The binder covers a surface of short helices and connecting loops on the ATP-dependent Clp protease ATP-binding subunit ClpC1 from Posidoniimonas polymericola, where nonpolar side chains lie among polar and charged ones. All structures and binding outcomes here are computed by a model, and none is measured.

Target sequence: MVKPEKMTDRSRRVLAMAGEEANARGADAVEPQHLLLGLLRDQGLAQCALGNAAGLDYEKYSATLPHPNDQGGPQRELPFSEQSQSALDAAIEELSPLGHNYVGTEHLLLGLARESGGAESLDLASLGTSFSEIRAEVYGILGHDVPQ

Starting binder, a 94-residue minibinder: SRERRRRRAARVMDVFYARAVESGAFERLPPNLQALIIHLGDQGRAIVGAPVRLEELTPEEREDVEELMREARAPDDNERLRRLLIGPRKALER

Predicted starting complex, target first:
Amino acid sequence: MVKPEKMTDRSRRVLAMAGEEANARGADAVEPQHLLLGLLRDQGLAQCALGNAAGLDYEKYSATLPHPNDQGGPQRELPFSEQSQSALDAAIEELSPLGHNYVGTEHLLLGLARESGGAESLDLASLGTSFSEIRAEVYGILGHDVPQ
Amino acid sequence: SRERRRRRAARVMDVFYARAVESGAFERLPPNLQALIIHLGDQGRAIVGAPVRLEELTPEEREDVEELMREARAPDDNERLRRLLIGPRKALER
């Protein structure tokens, strides 16, 4: 599990926004698609990488998902699904190749993209991209060499 | 020391980001450079804790900010700005 004291303020906001997206859609857990929506709402590095790799923005991606509930339901504190937890665990692993000691939105994106491709996770290919393309964009924005 | 370089980069990026936005230079930059500057500014703010005032900067820090601003305003593809940001990025990563 990602420890809150290591996360940047932006990363904490992304997780909070993912919770909002899950709640708005009546979900029982924060799923990978909610994490992706949170990343797309965050006007920063992860959103830029997703735009570059797949042409995604919040409006385009949200249009592919069930519409939010029009009734302002109560905010529930939702658990992360098993798939979302795997993405968060993978995000921690993405710190080491970059030499980072913090969890930023770039790591959340990399973890999410790395754990995508299973039957019950995000289908990056249907979005027109791949983990390697997203990684190349993140590393490119940061000015890091892409590992081979 | 590494800690001093990290704090210097943090203060410079905090001031630079604010100045670039205020002046209108930021909005004209390529999207990838905007994303990097936001990223480095956020890291800098986390280290300094509060907005750094221009008058608090050392002469060296002020010159760093001025150099970044000149390149942010340059009427080119901002290649030199991108290269100038590598140093601060490395300092803030550790």
């Amino acid at each position: 599990m990602v420890k809150p004291e290591k996360m940047t303020d932006r990363s904490r906001r992304v997780l909070a926004m993912a919770g909002e997206e899950a709640n708005a859609r009546g979900a029982d857990a924060v799923e990978p698609q909610h994490l992706l929506l949170g990343l797309l709402r965050d006007q920063g590095l992860a959103q830029c990488a997703l735009g570059n790799a797949a042409g995604l923005d919040y409006e385009k991606y949200s249009a592919t998902l069930p519409h939010p509930n029009d009734q302002g339901g109560p905010q529930r504190e939702l658990p992360f699904s098993e798939q979302s937890q795997s993405a968060l665990d993978a995000a921690i692993e993405e710190l080491s190749p970059l030499g980072h000691n913090y969890v930023g939105t770039e790591h959340l994106l990399l973890g999410l993209a790395r754990e995508s491709g299973g039957a019950e996770s995000l289908d990056l290919a249907s979005l027109g991209t791949s983990f390697s393309e997203i990684r190349a964009e993140v590393y490119g924005i940061l000015g890091h060499d892409v590992p081979q | 020391s590494r800690e001093r370089r990290r704090r210097r980069a943090a203060r410079v990026m905090d001031v630079f980001y604010a100045r670039a936005v205020e002046s209108g230079a930021f909005e004209r930059l390529p999207p990838n450079l905007q994303a990097l500057i936001i990223h480095l500014g956020d890291q800098g703010r986390a280290i300094v804790g509060a907005p750094v005032r221009l008058e608090e900067l050392t002469p060296e820090e002020r010159e760093d900010v001025e150099e970044l601003m000149r390149e942010a305003r340059a009427p080119d593809d901002n290649e030199r700005l991108r290269r100038l940001l590598i140093g601060p990025r490395k300092a803030l990563e550790r």

Initially, the binder's second helix places Asn32 by target Asn52 and Ile141, Ala35 against Cys48, His39 against Leu45, Tyr102 and Leu142, and Asp42 in a salt bridge with Arg10. Near the binder's C-terminus, Arg89 and Glu93 reach target His144. Each design modifies the current lead, the best binder so far.

Once Ile38→Asp is introduced, the predicted interaction with the target strengthens. The isoleucine, on the second helix, only grazes target Arg10 and Gln43, whereas the aspartate forms a salt bridge with Arg10. Binder Asp42 gives up its own bridge, and His39 loses packing against target Tyr102 and Leu142, so position 38 appears to be the better place for an acid to meet Arg10. This design becomes the lead.

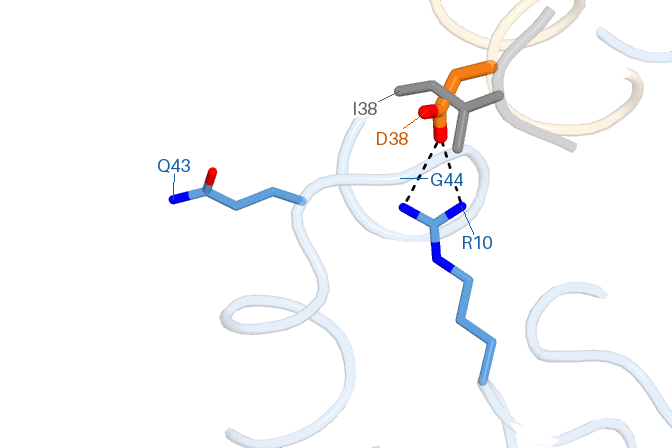
Ile38→Asp beside target Arg10, Gln43 and Gly44, with the old side chain gray, the new one orange and target residues blue. Each close-up shows one of several predicted models, with close polar atoms joined by dashes; the description keeps to bonds found in a majority of the models.

For the binder carrying Gln43→His and Ile47→Glu, the modelled association is favored over the current lead. Binder Gln43 hydrogen-bonds to target Tyr102, while the histidine rests against it, and His39 regains target Leu142. Neither residue at position 47 makes a steady contact. Ring-to-ring packing may help, as may replacing an exposed nonpolar group, but the effects cannot be separated. Both changes are kept.

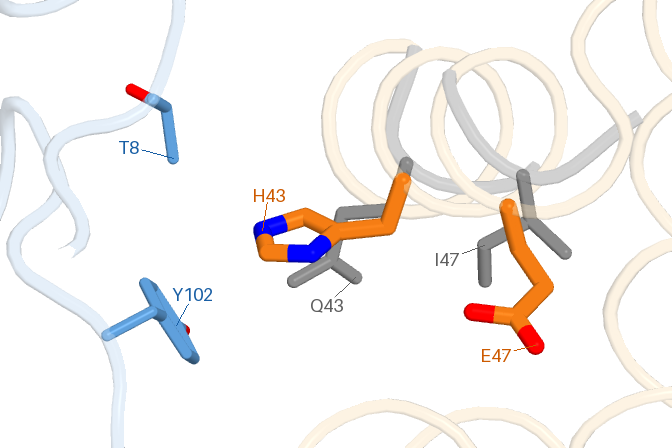
Gln43→His and Ile47→Glu with target Thr8 and Tyr102.

With Leu36→Ile and Glu93→Thr, predicted binding ranks alongside the current lead. Ile36 sits more firmly against target Ile141, but Thr93 loses the glutamate's hydrogen bonds to target His100 and His144. The pose shifts, loosening binder Arg89 while Tyr17 gains a hydrogen bond to target Arg10. Gains and losses may cancel, and the lead stands.

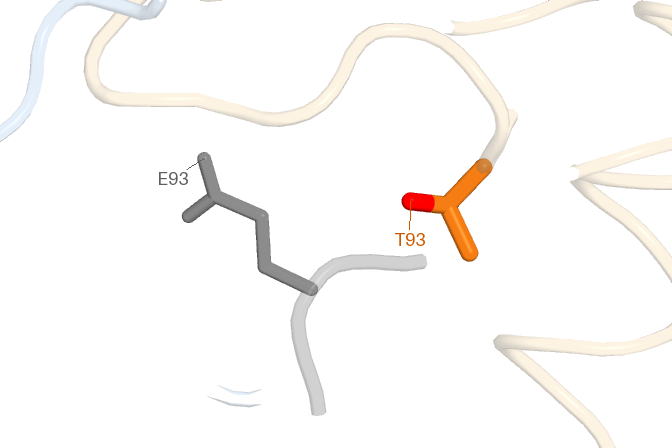
Glu93→Thr, with the old binder laid onto the new pose and no target residue close enough to draw.

Given His43→Lys and Glu93→Leu, the binder is expected to bind far less readily. Lys43 still lies against target Tyr102, but Leu93 leaves target His100 and His144, and binder Arg89 loses its bond to the Leu142 backbone. Similar losses are tolerated in the Thr93 design, so the contacts do not fully explain the drop. Neither change is kept.

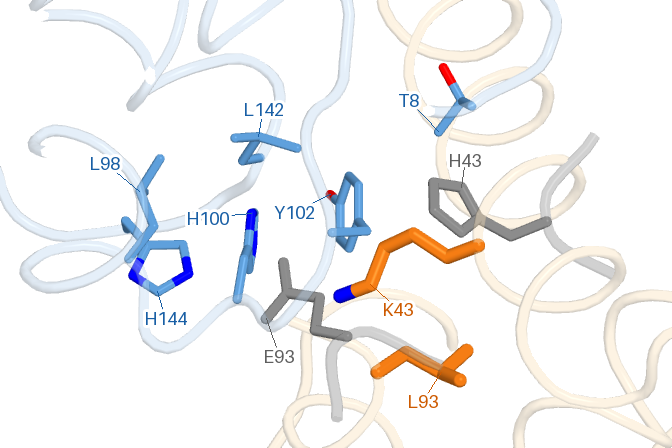
His43→Lys and Glu93→Leu amid target Thr8, His100, Tyr102 and His144.

Once Asp42→Asn is introduced, the computed interaction persists essentially unaltered. The aspartate only brushes target Arg10, and the neutral amide lies closer against it. With binder Asp38 supplying the salt bridge, the charge at position 42 seems dispensable. The lead retains Asp42.

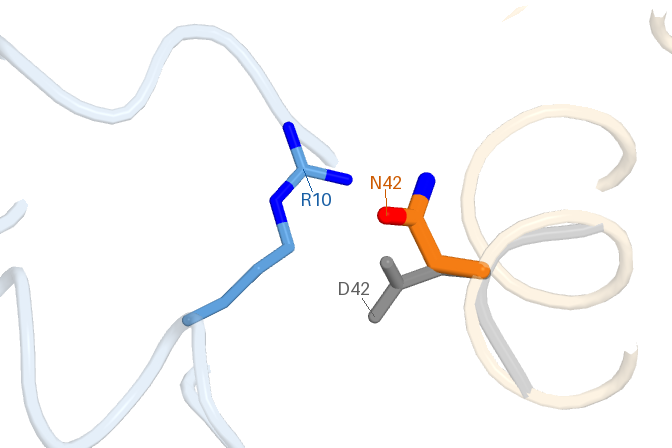
Asp42→Asn next to target Arg10.

For the binder carrying Arg89→Gln and Glu93→Tyr, the predicted association is on par with the current lead. Gln89, on the fourth helix, preserves the hydrogen bond to the target's Leu142 backbone but lets go of His144. Tyr93 trades the glutamate's histidine hydrogen bonds for packing against target His100 and Tyr102 and a backbone bond to Asn101. These contacts may compensate, but the pair is not adopted.

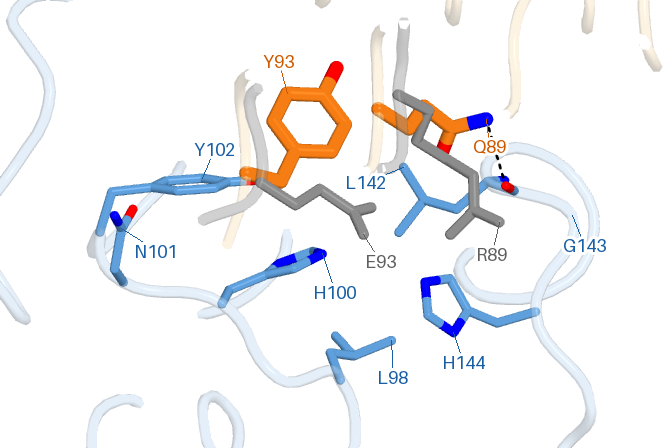
Arg89→Gln and Glu93→Tyr near target His100, Asn101, Tyr102, Leu142 and His144.

With His39→Phe, the binder likely ranks level with the current lead in modelled binding. Both rings lie against target Leu45 and Leu142, suggesting that this nonpolar patch mainly needs a flat side chain to cover it. His39 stays.

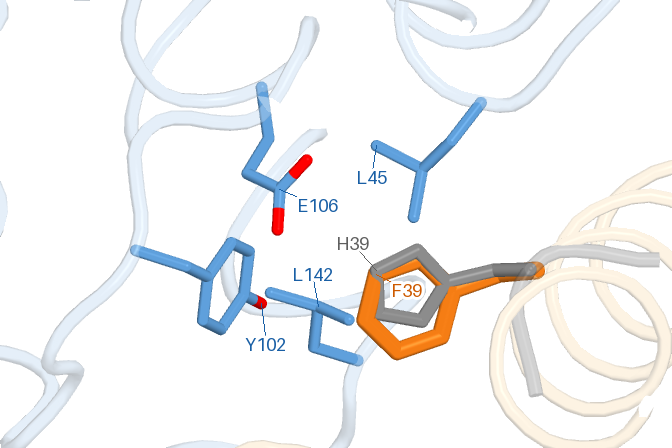
His39→Phe among target Leu45, Tyr102, Glu106 and Leu142.

Bearing Asp38→Ala and Glu47→Leu, the binder is predicted to engage the target much less readily. Alanine cannot form the salt bridge to target Arg10, and although binder Asp42 resumes that role, this is evidently insufficient. Leu47, like the glutamate, has no steady contact. The lost acid at position 38 is the likelier cause, though position 47 may contribute. Both changes are discarded.

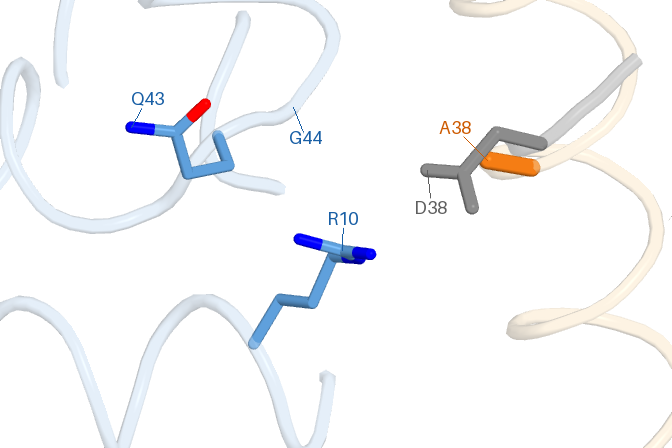
Asp38→Ala facing target Arg10, Gln43 and Gly44.

Once Asn32→His and Arg89→Ala are introduced, the modelled interaction weakens sharply. His32 loses the asparagine's hydrogen bond to target Asn52 and only skims Cys48 and Ile141. Ala89 is too short to reach the target's Leu142 backbone or His144. Polar anchors on separate helices disappear together, so neither can be blamed alone. The lead is unchanged.

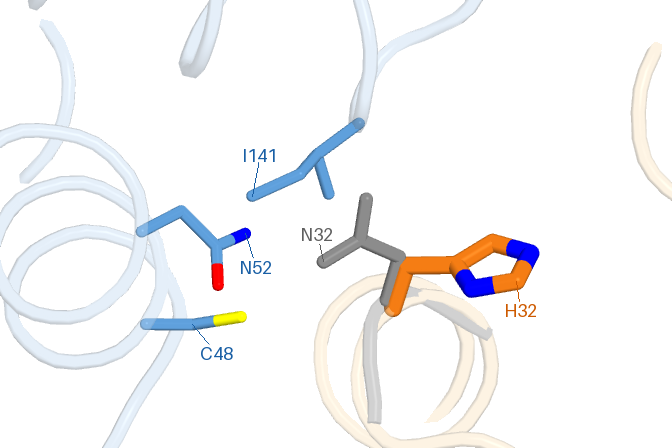
Asn32→His near target Cys48, Asn52 and Ile141.

For the binder carrying Asp42→Glu, the computed association matches that of the current lead. The longer acid reaches target Arg10 and forms a salt bridge, yet brings no clear gain, perhaps because binder Asp38 already pairs with that charge. Asp42 remains.

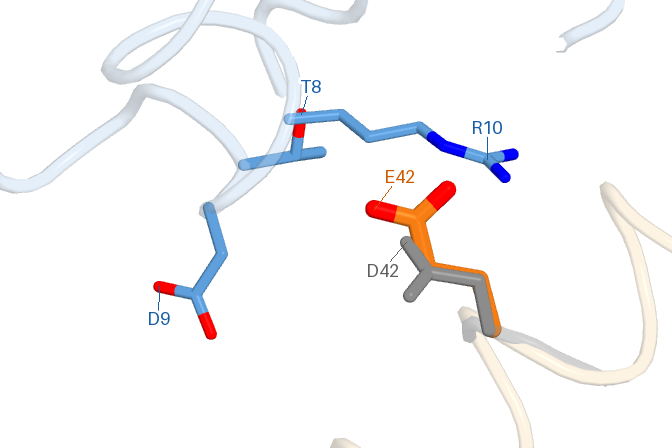
Asp42→Glu beside target Thr8, Asp9 and Arg10.

With Leu36→Pro and Asp38→Arg, the binder falls far below the current lead in predicted binding. The model finds no reliable placement, so new contacts cannot be read. Proline could distort the second helix where it passes target Ile141 and Leu142, and arginine would put a like charge opposite Arg10. Either might suffice, and neither is kept.

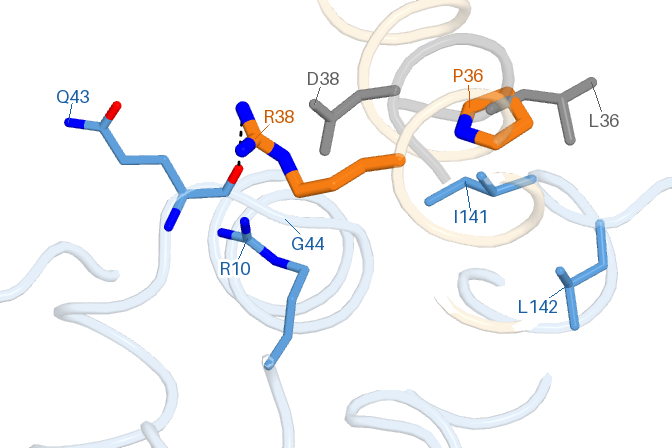
Leu36→Pro and Asp38→Arg with target Arg10, Gln43, Gly44, Ile141 and Leu142.

Given Ala35→Ser and Glu93→Lys, the binder is expected to bind about as before. The small serine keeps the contact with target Cys48 and adds Leu45 and Ile141, while Lys93 abandons the target histidines. The pose shifts, bringing hydrogen bonds from binder His39 to target Glu106 and from Asp42 to Thr8, which may offset the loss. The lead stands.

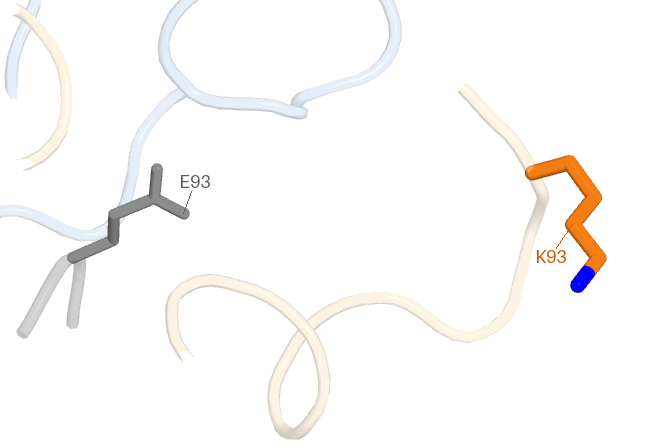
Glu93→Lys, with the old binder laid onto the new pose and no target residue within drawing range.

Once Ala35→Gln and Glu93→Arg are introduced, the predicted interaction weakens greatly. The binder can no longer be placed with confidence. Since serine and lysine are tolerated at these positions, glutamine may be too bulky for the space against target Cys48, although the arginine replacing the partner of His100 and His144 could also interfere. Both changes are dropped.

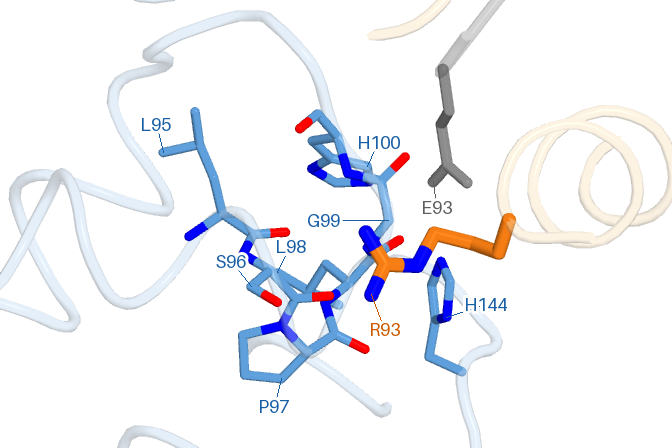
Glu93→Arg, with the variant laid onto the earlier pose near target Leu98, Gly99, His100 and His144.

For the binder carrying Pro31→Arg and Pro88→Tyr, the modelled association is favored over the current lead. Pro31, early in the second helix, hardly reaches target Cys48. The arginine lies along that residue and hydrogen-bonds to target Gln47 and the backbone of target Gln43 and Gly44, while binder Ala35 gains Leu45 and Ile141. Position 88 has no steady contact either way. Arg31 is the more evident explanation, but removing a proline from the fourth helix may also help. Both changes enter the lead.

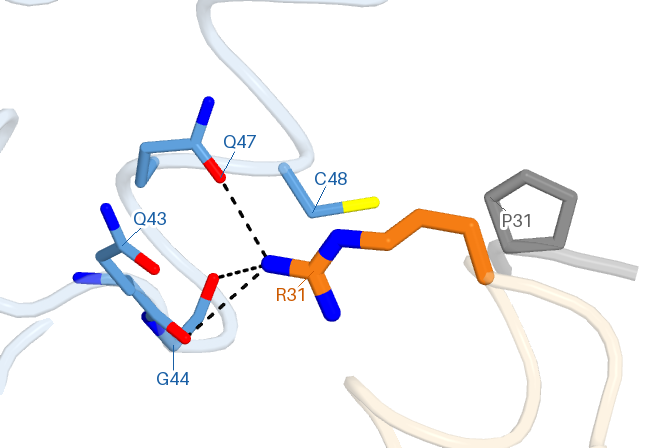
Pro31→Arg against target Gln43, Gly44, Gln47 and Cys48.

With Ala46→Val, predicted binding ranks below the current lead. The alanine nestles against target Thr8 and Tyr102, whereas valine holds no steady contact. Hydrogen bonds from binder Asp42 to Thr8 and the Arg10 backbone vanish, as does that from Arg31 to the target's Gln43 backbone. The branched side chain probably fits poorly and nudges the helix away. Ala46 is retained.

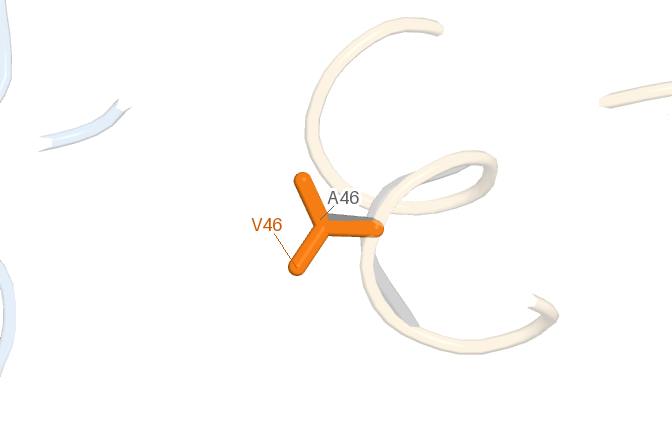
Ala46→Val, with the old binder laid onto the new pose and no target residue near enough to show.

The best design overall combines Pro31→Arg, Ile38→Asp, Gln43→His, Ile47→Glu and Pro88→Tyr. It is predicted to bind far better than the starting binder, with a confidently modelled interface.

Final binder: SRERRRRRAARVMDVFYARAVESGAFERLPRNLQALIDHLGDHGRAEVGAPVRLEELTPEEREDVEELMREARAPDDNERLRRLLIGYRKALER

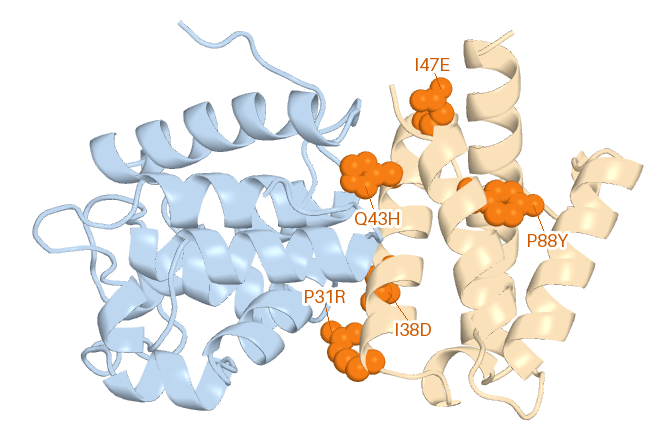
The whole final complex, with the target pale blue, the binder pale orange and side chains that differ from the start as orange spheres.

The predictions favor an interface carried mainly by the binder's second helix. The clearest preferences are an acid at position 38, facing target Arg10, and alanine over valine at 46, against Thr8 and Tyr102. Position 35 accepts a small residue by target Cys48, position 39 takes histidine or phenylalanine over Leu45 and Leu142, and position 42 tolerates aspartate, asparagine or glutamate. Evidence from paired changes supports Arg31 bonding to the target's backbone and Gln47, Asn32 bonding to Asn52, His43 against Tyr102 with Glu47 nearby, and arginine or glutamine at 89 reaching the Leu142 backbone. Position 93 can lose its bonds to the target histidines in some settings.

The predictions argue against valine at 46 and, with less certainty about individual causes, against removing or reversing the charge at 38, proline at 36, bulk at 35, lysine at 43, leucine or arginine at 93, and losing the hydrogen bonds from 32 and 89 together.